A phenylalanine in a loop, flanked by isoleucine and asparagine, marks this site on a nitroreductase domain-containing protein from the Terrabacteria group. The binder, a helical miniprotein, meets it with two helices.

Target: MNDVINNIYKRKSVRKFLDKQISKDIVETIVKAGIEAPSGHNTQPVRFTIIRNAKLIDEMSEVAKSYMKDSDIDWVSKYGNNEKYHVLHHAPTVVIISVSEKAYSPVEDCSAAIENMLLAATSLNIGSLWVELIKHYFLDPSSMDKLNIKEGYKPLYAVCLGYENPEKIFNKPKRKEDLYDWIES

Starting binder: SVHALKQAGYRFFNQQIDKYGANTEEHDIEFLILIFEDAVDKVKTEADLEAVREMLRILFKKFQ

Predicted starting complex, target first:
Amino acid sequence: MNDVINNIYKRKSVRKFLDKQISKDIVETIVKAGIEAPSGHNTQPVRFTIIRNAKLIDEMSEVAKSYMKDSDIDWVSKYGNNEKYHVLHHAPTVVIISVSEKAYSPVEDCSAAIENMLLAATSLNIGSLWVELIKHYFLDPSSMDKLNIKEGYKPLYAVCLGYENPEKIFNKPKRKEDLYDWIES
Amino acid sequence: SVHALKQAGYRFFNQQIDKYGANTEEHDIEFLILIFEDAVDKVKTEADLEAVREMLRILFKKFQ
């Protein structure tokens, strides 16, 4: 198999990061991979906010958890009430993925960009994680200003980036084998 | 030791990931890891250490 295919098989969600920061050049390479993703009508509606401020990252988790505590969804409320849980997993770098309110296919465009970022990170031996639960932070009225989100855009997701903690390695789950069918006649 | 117990716990959780895959409503492995890590981080006495060992024994039994 070629290096691209091998990298797709290598990619896994990483939730245990070292405090060690990744270089700005590595972060920019990963974000540029996201910029290369296709988008509806090639409008390129996805924007990226790179956060390397640990105090802000911790604050985002605590604010998100304050909203999660009140969730009608039991497992969300359970995580929100857990003192040790961190929504962004203490990642040293977090990229907030925002999309134009005028995007033709906002979720699809963000998803394509994010998956490119995950694969790029894996190729550079950087642990990565796509986080949706950060959406609870975006419920806070101050979040748009704190993240300096451009007018006409809304934040949807985060990508956590960092070196995986070698003492806390978790396996990639096996894939189901019965997920495709042929039509040849 | 605390380190040895932590590594035993991670081996157990990886066995469950290999066996059951991603989390389900009945098997929230990520949440169990949080509870385990919190208990390990709070170990100060031999009694605390034994309580964490017992937690792993209970989990091992339930996932059989």
């Amino acid at each position: 198999m070629n290096d691209v295919i091998n990298n797709i098989y290598k990619r896994k969600s990483v939730r245990k990061f070292l405090d060690k920061q990744i270089s700005k050049d590595i972060v920019e390479t990963i974000v540029k991979a996201g910029i290369e993703a296709p988008s509806g009508h090639n409008t390129q509606p996805v924007r990226f906010t790179i956060i390397r401020n640990a105090k802000l990252i911790d604050e985002m988790s605590e604010v998100a958890k304050s909203y999660m505590k009140d969730s009608d969804i039991d497992w969300v409320s359970k995580y929100g009430n857990n003192e040790k849980y961190h929504v962004l997993h203490h990642a040293p770098t977090v990229v907030i993925i925002s999309v134009s309110e005028k995007a033709y296919s906002p979720v699809e465009d963000c998803s394509a960009a994010i998956e490119n970022m995950l694969l790029a990170a894996t190729s550079l031996n950087i642990g990565s994680l796509w986080v949706e639960l950060i959406k609870h932070y975006f419920l806070d009225p101050s979040s748009m200003d704190k993240l300096n989100i451009k007018e006409g855009y809304k934040p949807l997701y985060a990508v956590c980036l960092g070196y995986e903690n070698p003492e806390k390695i978790f396996n990639k789950p096996k894939r189901k084998e019965d997920l495709y069918d042929w039509i040849e006649s | 030791s605390v380190h040895a117990l932590k590594q035993a716990g991670y081996r157990f959780f990886n066995q469950q990931i290999d066996k059951y895959g991603a989390n389900t409503e009945e098997h929230d492995i990520e949440f169990l890891i949080l509870i385990f890590e919190d208990a390990v981080d709070k170990v100060k006495t031999e009694a605390d250490l034994e309580a964490v060992r017992e937690m792993l024994r209970i989990l091992f039994k339930k996932f059989q």

Every structure here is computed, and each change in binding is a model's judgment of the interface, not a measurement. Each step edits the template, the best design so far. Arg15, Lys16 and residues numbered above 64, including that phenylalanine, Phe170, are the target's; the others discussed are the binder's.

What follows from Asn14→Ala and Asp28→Leu? In the first helix, Asn14 hydrogen-bonds to the backbone of Ile169 and Asn171 and rests against Phe170; in the second, Asp28 bonds to Tyr79. The edits are predicted to weaken binding greatly, leaving no reliable placement. Neither new side chain can hydrogen-bond, a plausible cause.

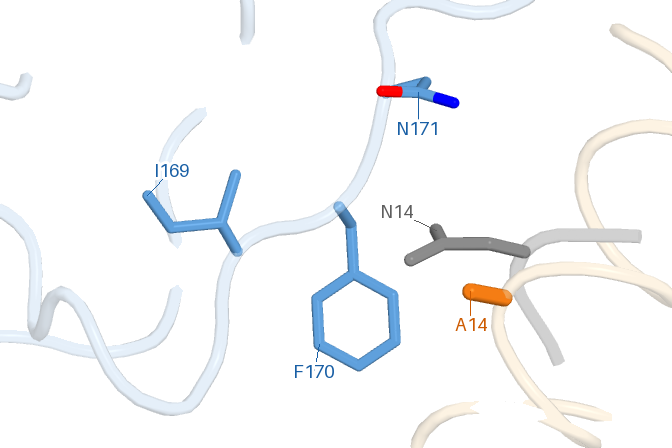
Asn14→Ala beside Ile169, Phe170 and Asn171, with the old side chain gray, the new one orange and target residues blue. Throughout, dashed lines are the polar contacts of just the one model drawn; the text goes by what most predictions agree on, which may be fewer bonds.

How do Ile17→Leu and Asp28→Ser fare? Ile17, in the first helix, lies against Phe170, Asn171 and Pro173, while Asp28 bonds to Tyr79. Predicted binding is about unchanged, and the template stays. Leu17 trades Asn171 for a backbone bond with Lys174, and Ser28 only grazes Tyr79, suggesting that Asp28's bond is dispensable.

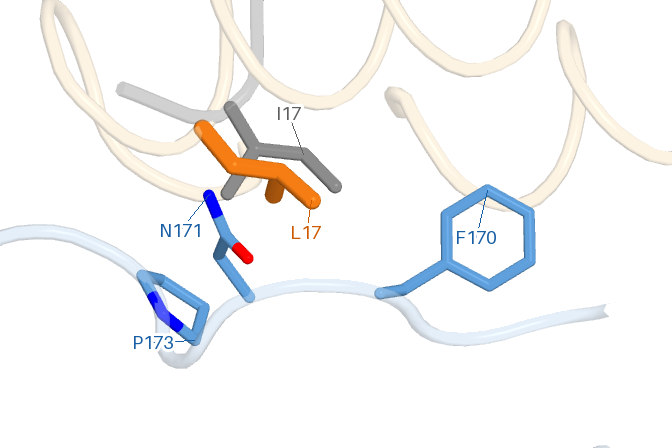
Ile17→Leu near Phe170, Asn171 and Pro173.

What about His3→Arg, Ile17→Met, Phe31→Met and Ile35→Leu? His3 and Ile35 have no lasting partners, and Ile17 meets the Phe170 loop. Phe31, in the second helix, touches Lys78, Tyr79 and Asn82, with a backbone hydrogen bond involving Tyr79. The predicted effect is strongly negative. The complex is too uncertain to reveal which edit is responsible.

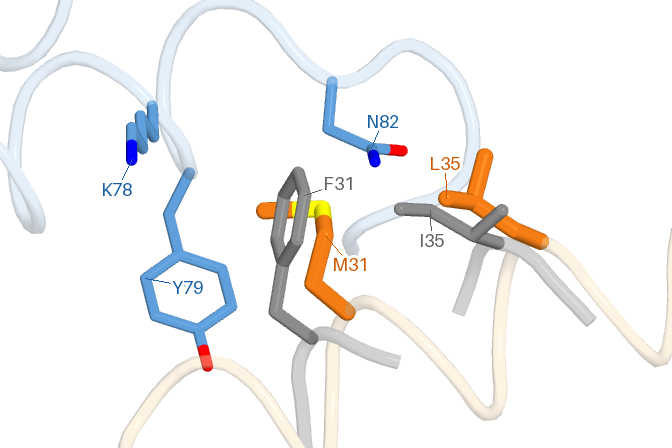
Phe31→Met and Ile35→Leu, with Lys78, Tyr79 and Asn82.

Where do Asn14→Arg, Ile17→Leu, Asp18→Leu and Phe31→Tyr lead? The first three old residues all contact Asn171, and Phe31 adjoins Tyr79. Predicted binding holds roughly level, so the edits are dropped. Arg14 keeps the bond to Ile169's backbone, Leu18 reaches Lys174, and Tyr31 stays on Tyr79. New contacts, including Phe13 against Phe170, may offset the lost bonds to Asn171.

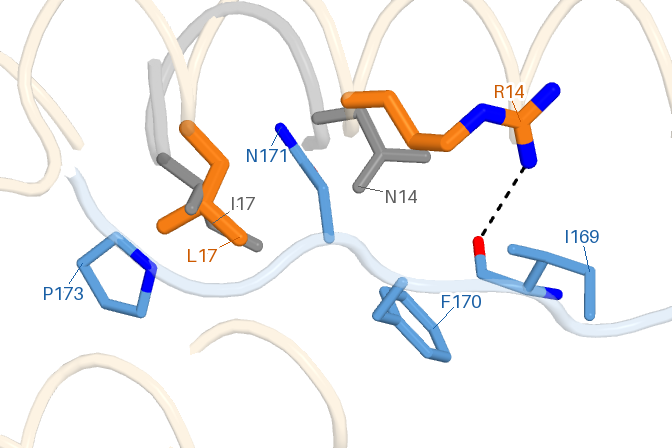
Asn14→Arg and Ile17→Leu along Ile169, Phe170, Asn171 and Pro173.

What comes of Glu25→Thr, Glu26→Asp, Phe31→Met and Asp38→Glu? Glu25, in a loop, and Glu26, in the second helix, lack regular partners; Phe31 spans Lys78, Tyr79 and Asn82, and Asp38 brushes Lys84. The set is predicted to boost binding greatly and becomes the template. Met31 retains Tyr79, Asp26 approaches Arg15, His27 gains Trp75 and Tyr79, and Phe13 meets Phe170. Flexible methionine may let the helix settle, though it also appeared in a failed set and cannot take sole credit.

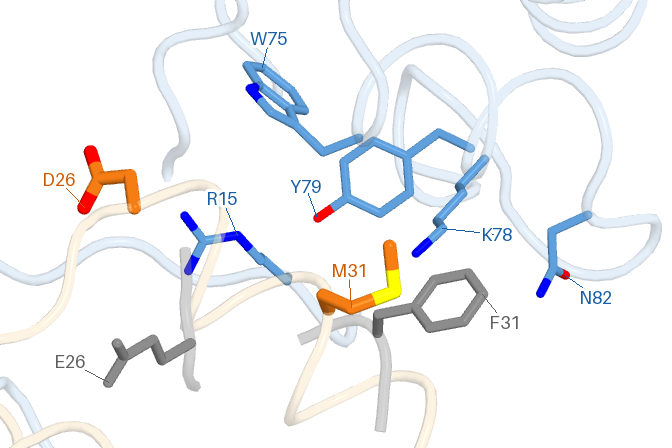
Phe31→Met and Glu26→Asp, with Arg15, Trp75, Lys78, Tyr79 and Asn82.

How does the template respond to Ile17→Leu and His27→Gln? Ile17 now touches Asn171 and Pro173; His27 leans on Trp75 and shares a backbone hydrogen bond with Tyr79. The pair is predicted to strengthen binding and is carried forward. Gln27 keeps both partners and Leu17 only Asn171, so the contacts do not explain the gain.

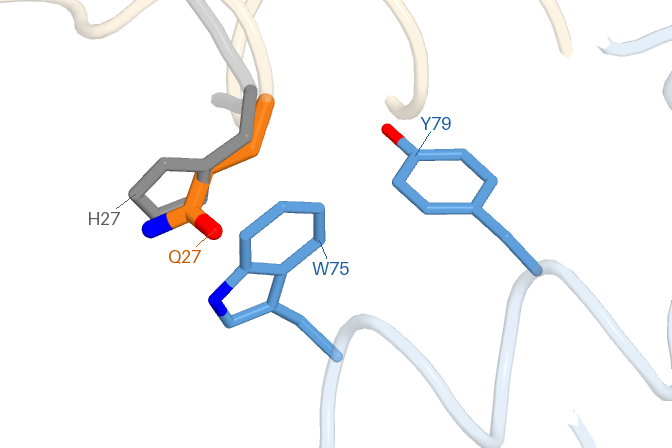
His27→Gln beside Trp75 and Tyr79.

What happens with His3→Arg, Gln27→His, Lys44→Glu and Phe63→Tyr? His3 hydrogen-bonds to Glu167, Gln27 meets Trp75 and Tyr79, and the other two have no regular target contact. The predicted effect is negative, although Arg3 forms a salt bridge with Glu167 and His27 keeps both partners. With the previous step, this hints that glutamine suits position 27 better than histidine.

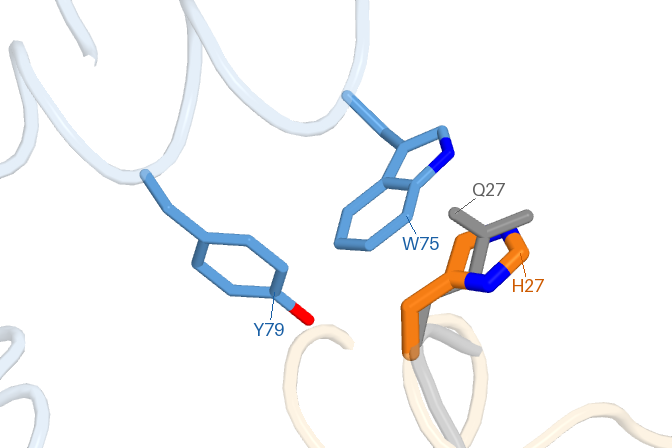
Gln27→His beside Trp75 and Tyr79.

What do Met31→Lys and Ile33→Val do? On the second helix, Met31 rests against Tyr79 and Ile33 against Phe170. They are predicted to diminish binding sharply. Val33 still reaches Phe170, but Lys31 scarcely meets Tyr79 and loses the backbone bond. A positive charge near the target's Lys78 and Lys84 may be unwelcome.

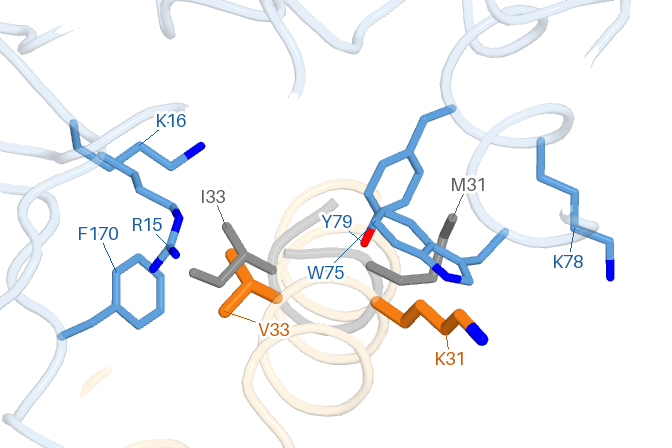
Ile33→Val and Met31→Lys, with Arg15, Lys16, Trp75, Tyr79 and Phe170.

How about Asn14→Gln with Leu34→Phe? Asn14 bonds to the Phe170 loop's backbone, and Leu34, in the second helix, nestles among Tyr79, Lys84 and Tyr85. This pair is predicted to weaken binding substantially. Gln14 keeps its bonds, but Leu17 and Asp18 lose Asn171, and Phe34 makes only glancing contacts. The longer amide may displace the loop, or the ring may fit poorly.

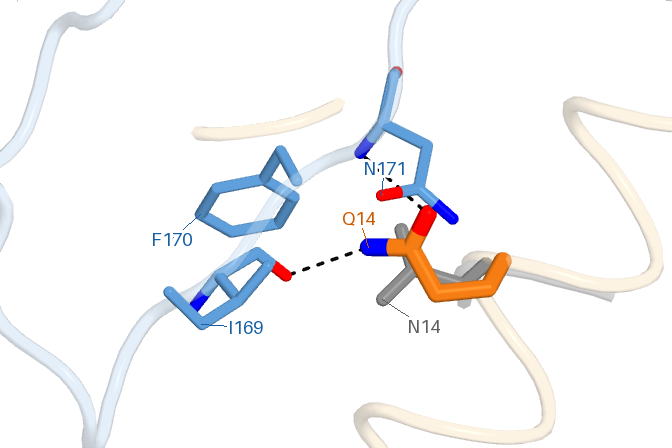
Asn14→Gln beside Ile169, Phe170 and Asn171.

What results from Tyr10→Leu, Asn14→Gln, Asp26→His and Gln27→Glu? Tyr10, in the first helix, lies against Lys168 and Phe170, near Asn14's backbone bonds. Asp26 forms a salt bridge with Arg15, and Gln27 touches Trp75 and Tyr79. The predicted effect is severely negative, with no dependable arrangement. Removing an aromatic ring and a charge pair may unsettle both helices at once.

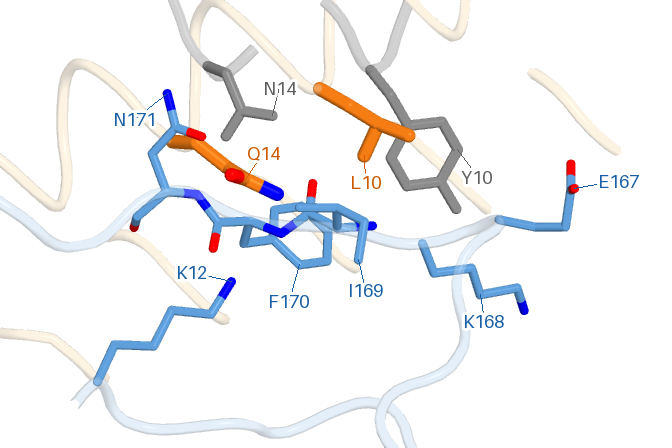
Asn14→Gln and Tyr10→Leu, overlaid on the earlier design's pose, near the target's Glu167 through Asn171.

What is the effect of Gln7→Met and Phe13→Glu? In the first helix, Gln7 hydrogen-bonds to Glu167, including its backbone, and Phe13 touches Phe170. The edits are predicted to diminish binding drastically, and the binder's position becomes uncertain. Methionine probably cannot replace those bonds, and a carboxylate is a poor neighbour for a nonpolar ring.

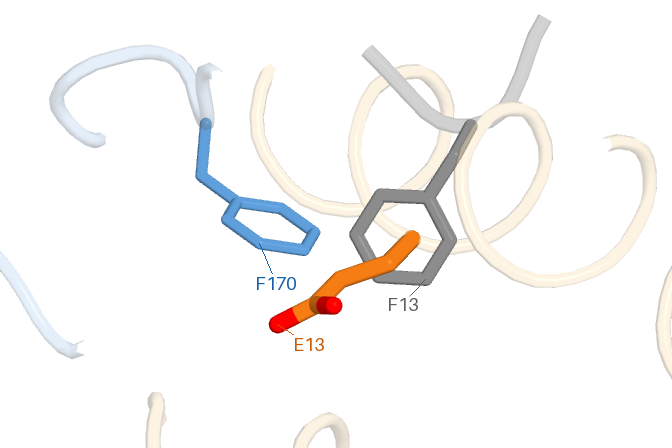
Phe13→Glu beside Phe170.

How do His3→Arg, Leu17→Ile, Ile35→Pro and Phe63→Tyr play out? His3 bonds to Glu167 and Leu17 touches Asn171; the others have no lasting target partners. They are predicted to weaken binding greatly. Ile17 adds Phe170 and Pro173, but Arg3 and Gln7 have no hold on Glu167, and Phe13 leaves Phe170. Proline, lacking a backbone NH, may also distort the second helix.

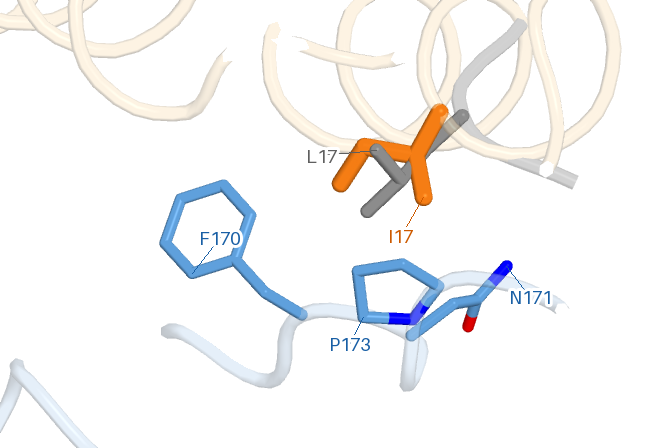
Leu17→Ile near Phe170, Asn171 and Pro173.

What follows Leu17→Ile, Asp18→Asn, Ala22→Gly and Gln27→Met? Leu17 and Asp18 engage Asn171, Ala22 skims Lys174 and Lys176 from a loop, and Gln27 meets Trp75 and Tyr79. The predicted effect is negative. These contacts all survive, so they offer no explanation, though glycine could loosen the binder's loop.

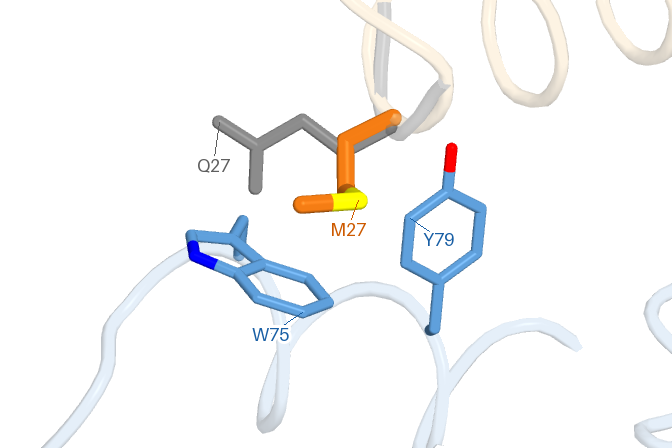
Gln27→Met beside Trp75 and Tyr79.

What do Arg11→Lys and Thr24→Leu bring? Neither Arg11, in the first helix, nor Thr24, in the following loop, regularly touches the target. The pair is predicted to boost binding and joins the template. The new residues form no lasting target contacts either, so any benefit is presumably indirect, perhaps through the binder's fold.

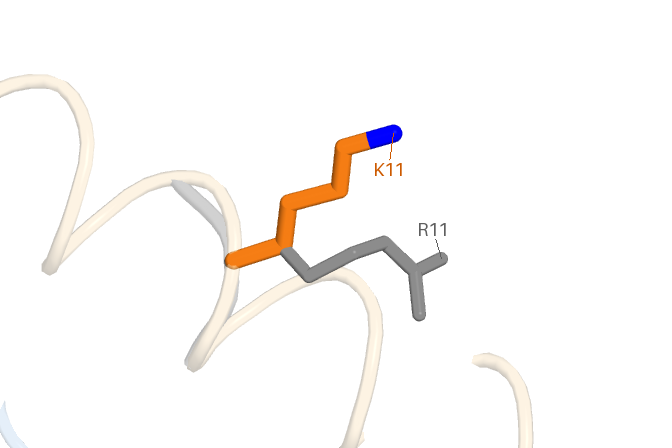
Arg11→Lys, with no target residue close enough to draw.

Where do Gly21→Thr and Leu34→Val take the design? Gly21, in the loop, brushes Pro173, while Leu34 sits against Tyr79 and Tyr85. They are predicted to diminish binding steeply, with no trustworthy complex. Valine may be too short for the tyrosines, and threonine may resist a turn that glycine allows.

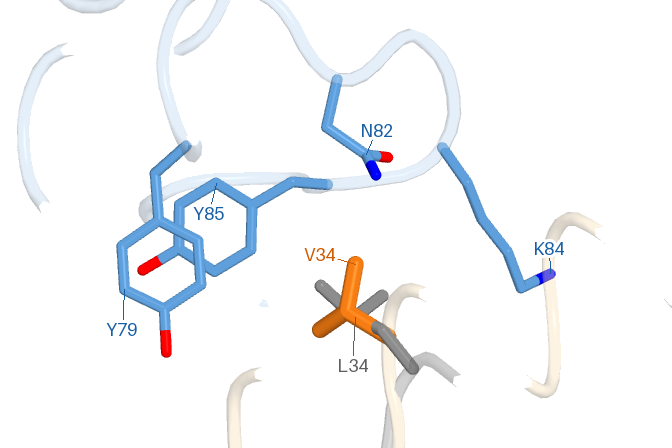
Leu34→Val near Tyr79, Asn82, Lys84 and Tyr85.

What about Asp18→Asn, Gln27→Glu, Leu34→Ala and Leu59→Ala? Asp18 bonds to Asn171, Gln27 meets Trp75 and Tyr79, Leu34 touches both tyrosines, and Leu59, in the third helix, has no target partner. The set is predicted to weaken binding. Asn18 and Glu27 preserve their contacts, but Ala34 loses its own and Met31 no longer presses against Tyr79. Reduced nonpolar contact is a likely cause.

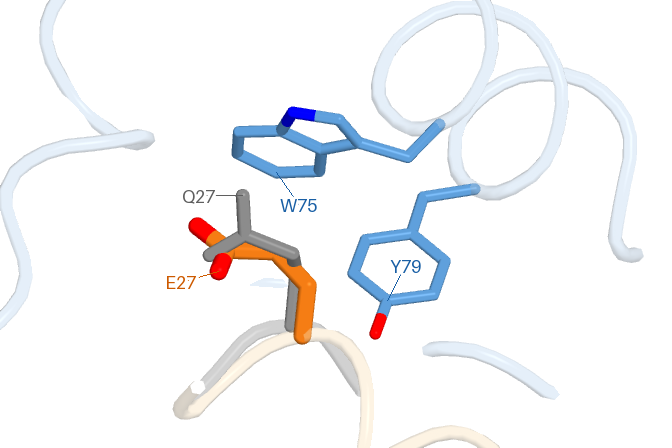
Gln27→Glu beside Trp75 and Tyr79.

How do Asn14→Leu and Gly21→Met turn out? Asn14 bonds to the backbone of Ile169 and Asn171, and Gly21 lies just within reach of Pro173. The predicted effect is strongly negative, and no clear placement emerges. Leucine resembles asparagine in size but cannot make its bonds; methionine may also crowd the turn.

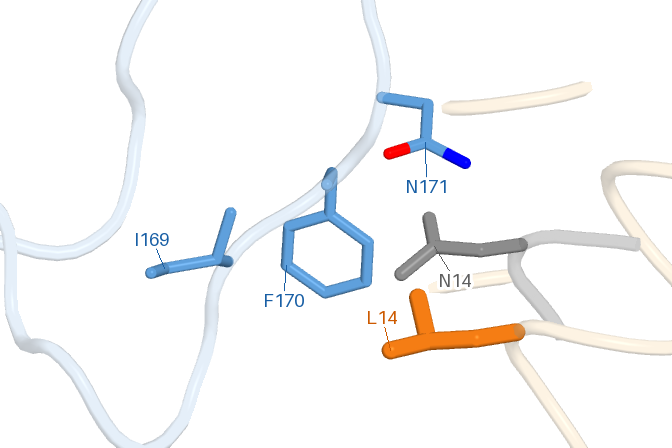
Asn14→Leu beside Ile169, Phe170 and Asn171.

What happens with Tyr10→Phe and Asp18→Pro? Tyr10 lies against Lys168 and Phe170, and Asp18 bonds to Asn171. The edits are predicted to weaken binding severely, leaving the pose in doubt. Phenylalanine keeps the ring, so proline's disruption of the helix is the likelier cause, though the lost hydroxyl may matter.

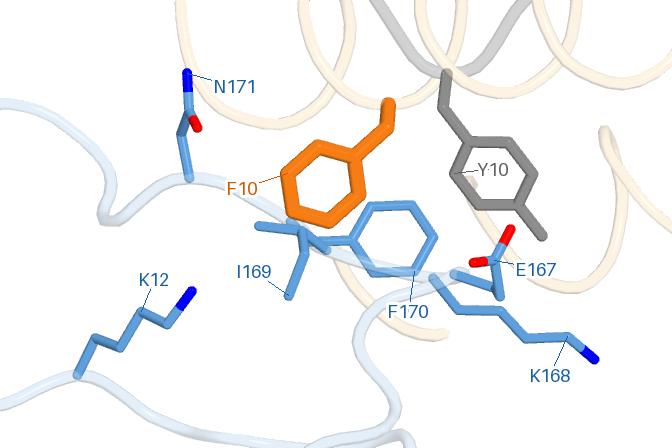
Tyr10→Phe, overlaid on the earlier design's pose, near the target's Glu167 through Asn171.

The best design carries Arg11→Lys, Ile17→Leu, Thr24→Leu, Glu25→Thr, Glu26→Asp, His27→Gln, Phe31→Met and Asp38→Glu. It is predicted to bind far more strongly than the start, with a confidently modelled interface.

Final binder: SVHALKQAGYKFFNQQLDKYGANLTDQDIEMLILIFEEAVDKVKTEADLEAVREMLRILFKKFQ

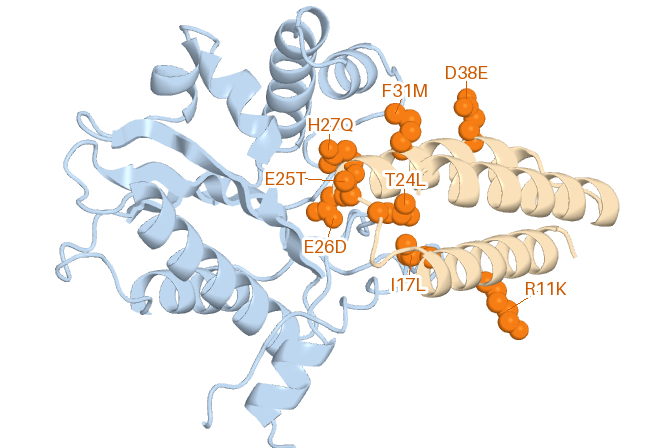
The final complex, with the target pale blue, the binder pale orange and side chains that differ from the start as orange spheres.

For this target, the predictions favor surrounding Phe170 with aromatic and nonpolar side chains: Tyr10, Phe13, Ile33 and Phe36. The rest of that loop takes hydrogen-bonding partners, with His3 and Gln7 at Glu167, Asn14 at the backbone, and Asp18 at Asn171 beside Leu17. On the second helix, they favor Gln27 against Trp75, uncharged Met31 against Tyr79, and leucine at 34 between Tyr79 and Tyr85. The acids Asp26 and Glu30 pair with Arg15, and Glu37 with Lys16.

The predictions disfavor nonpolar residues or glutamine at 14, charges at 13 or 31, larger or smaller side chains at 34, replacing Gly21, and proline in the helices. Since every edit came with others, these preferences remain inferences.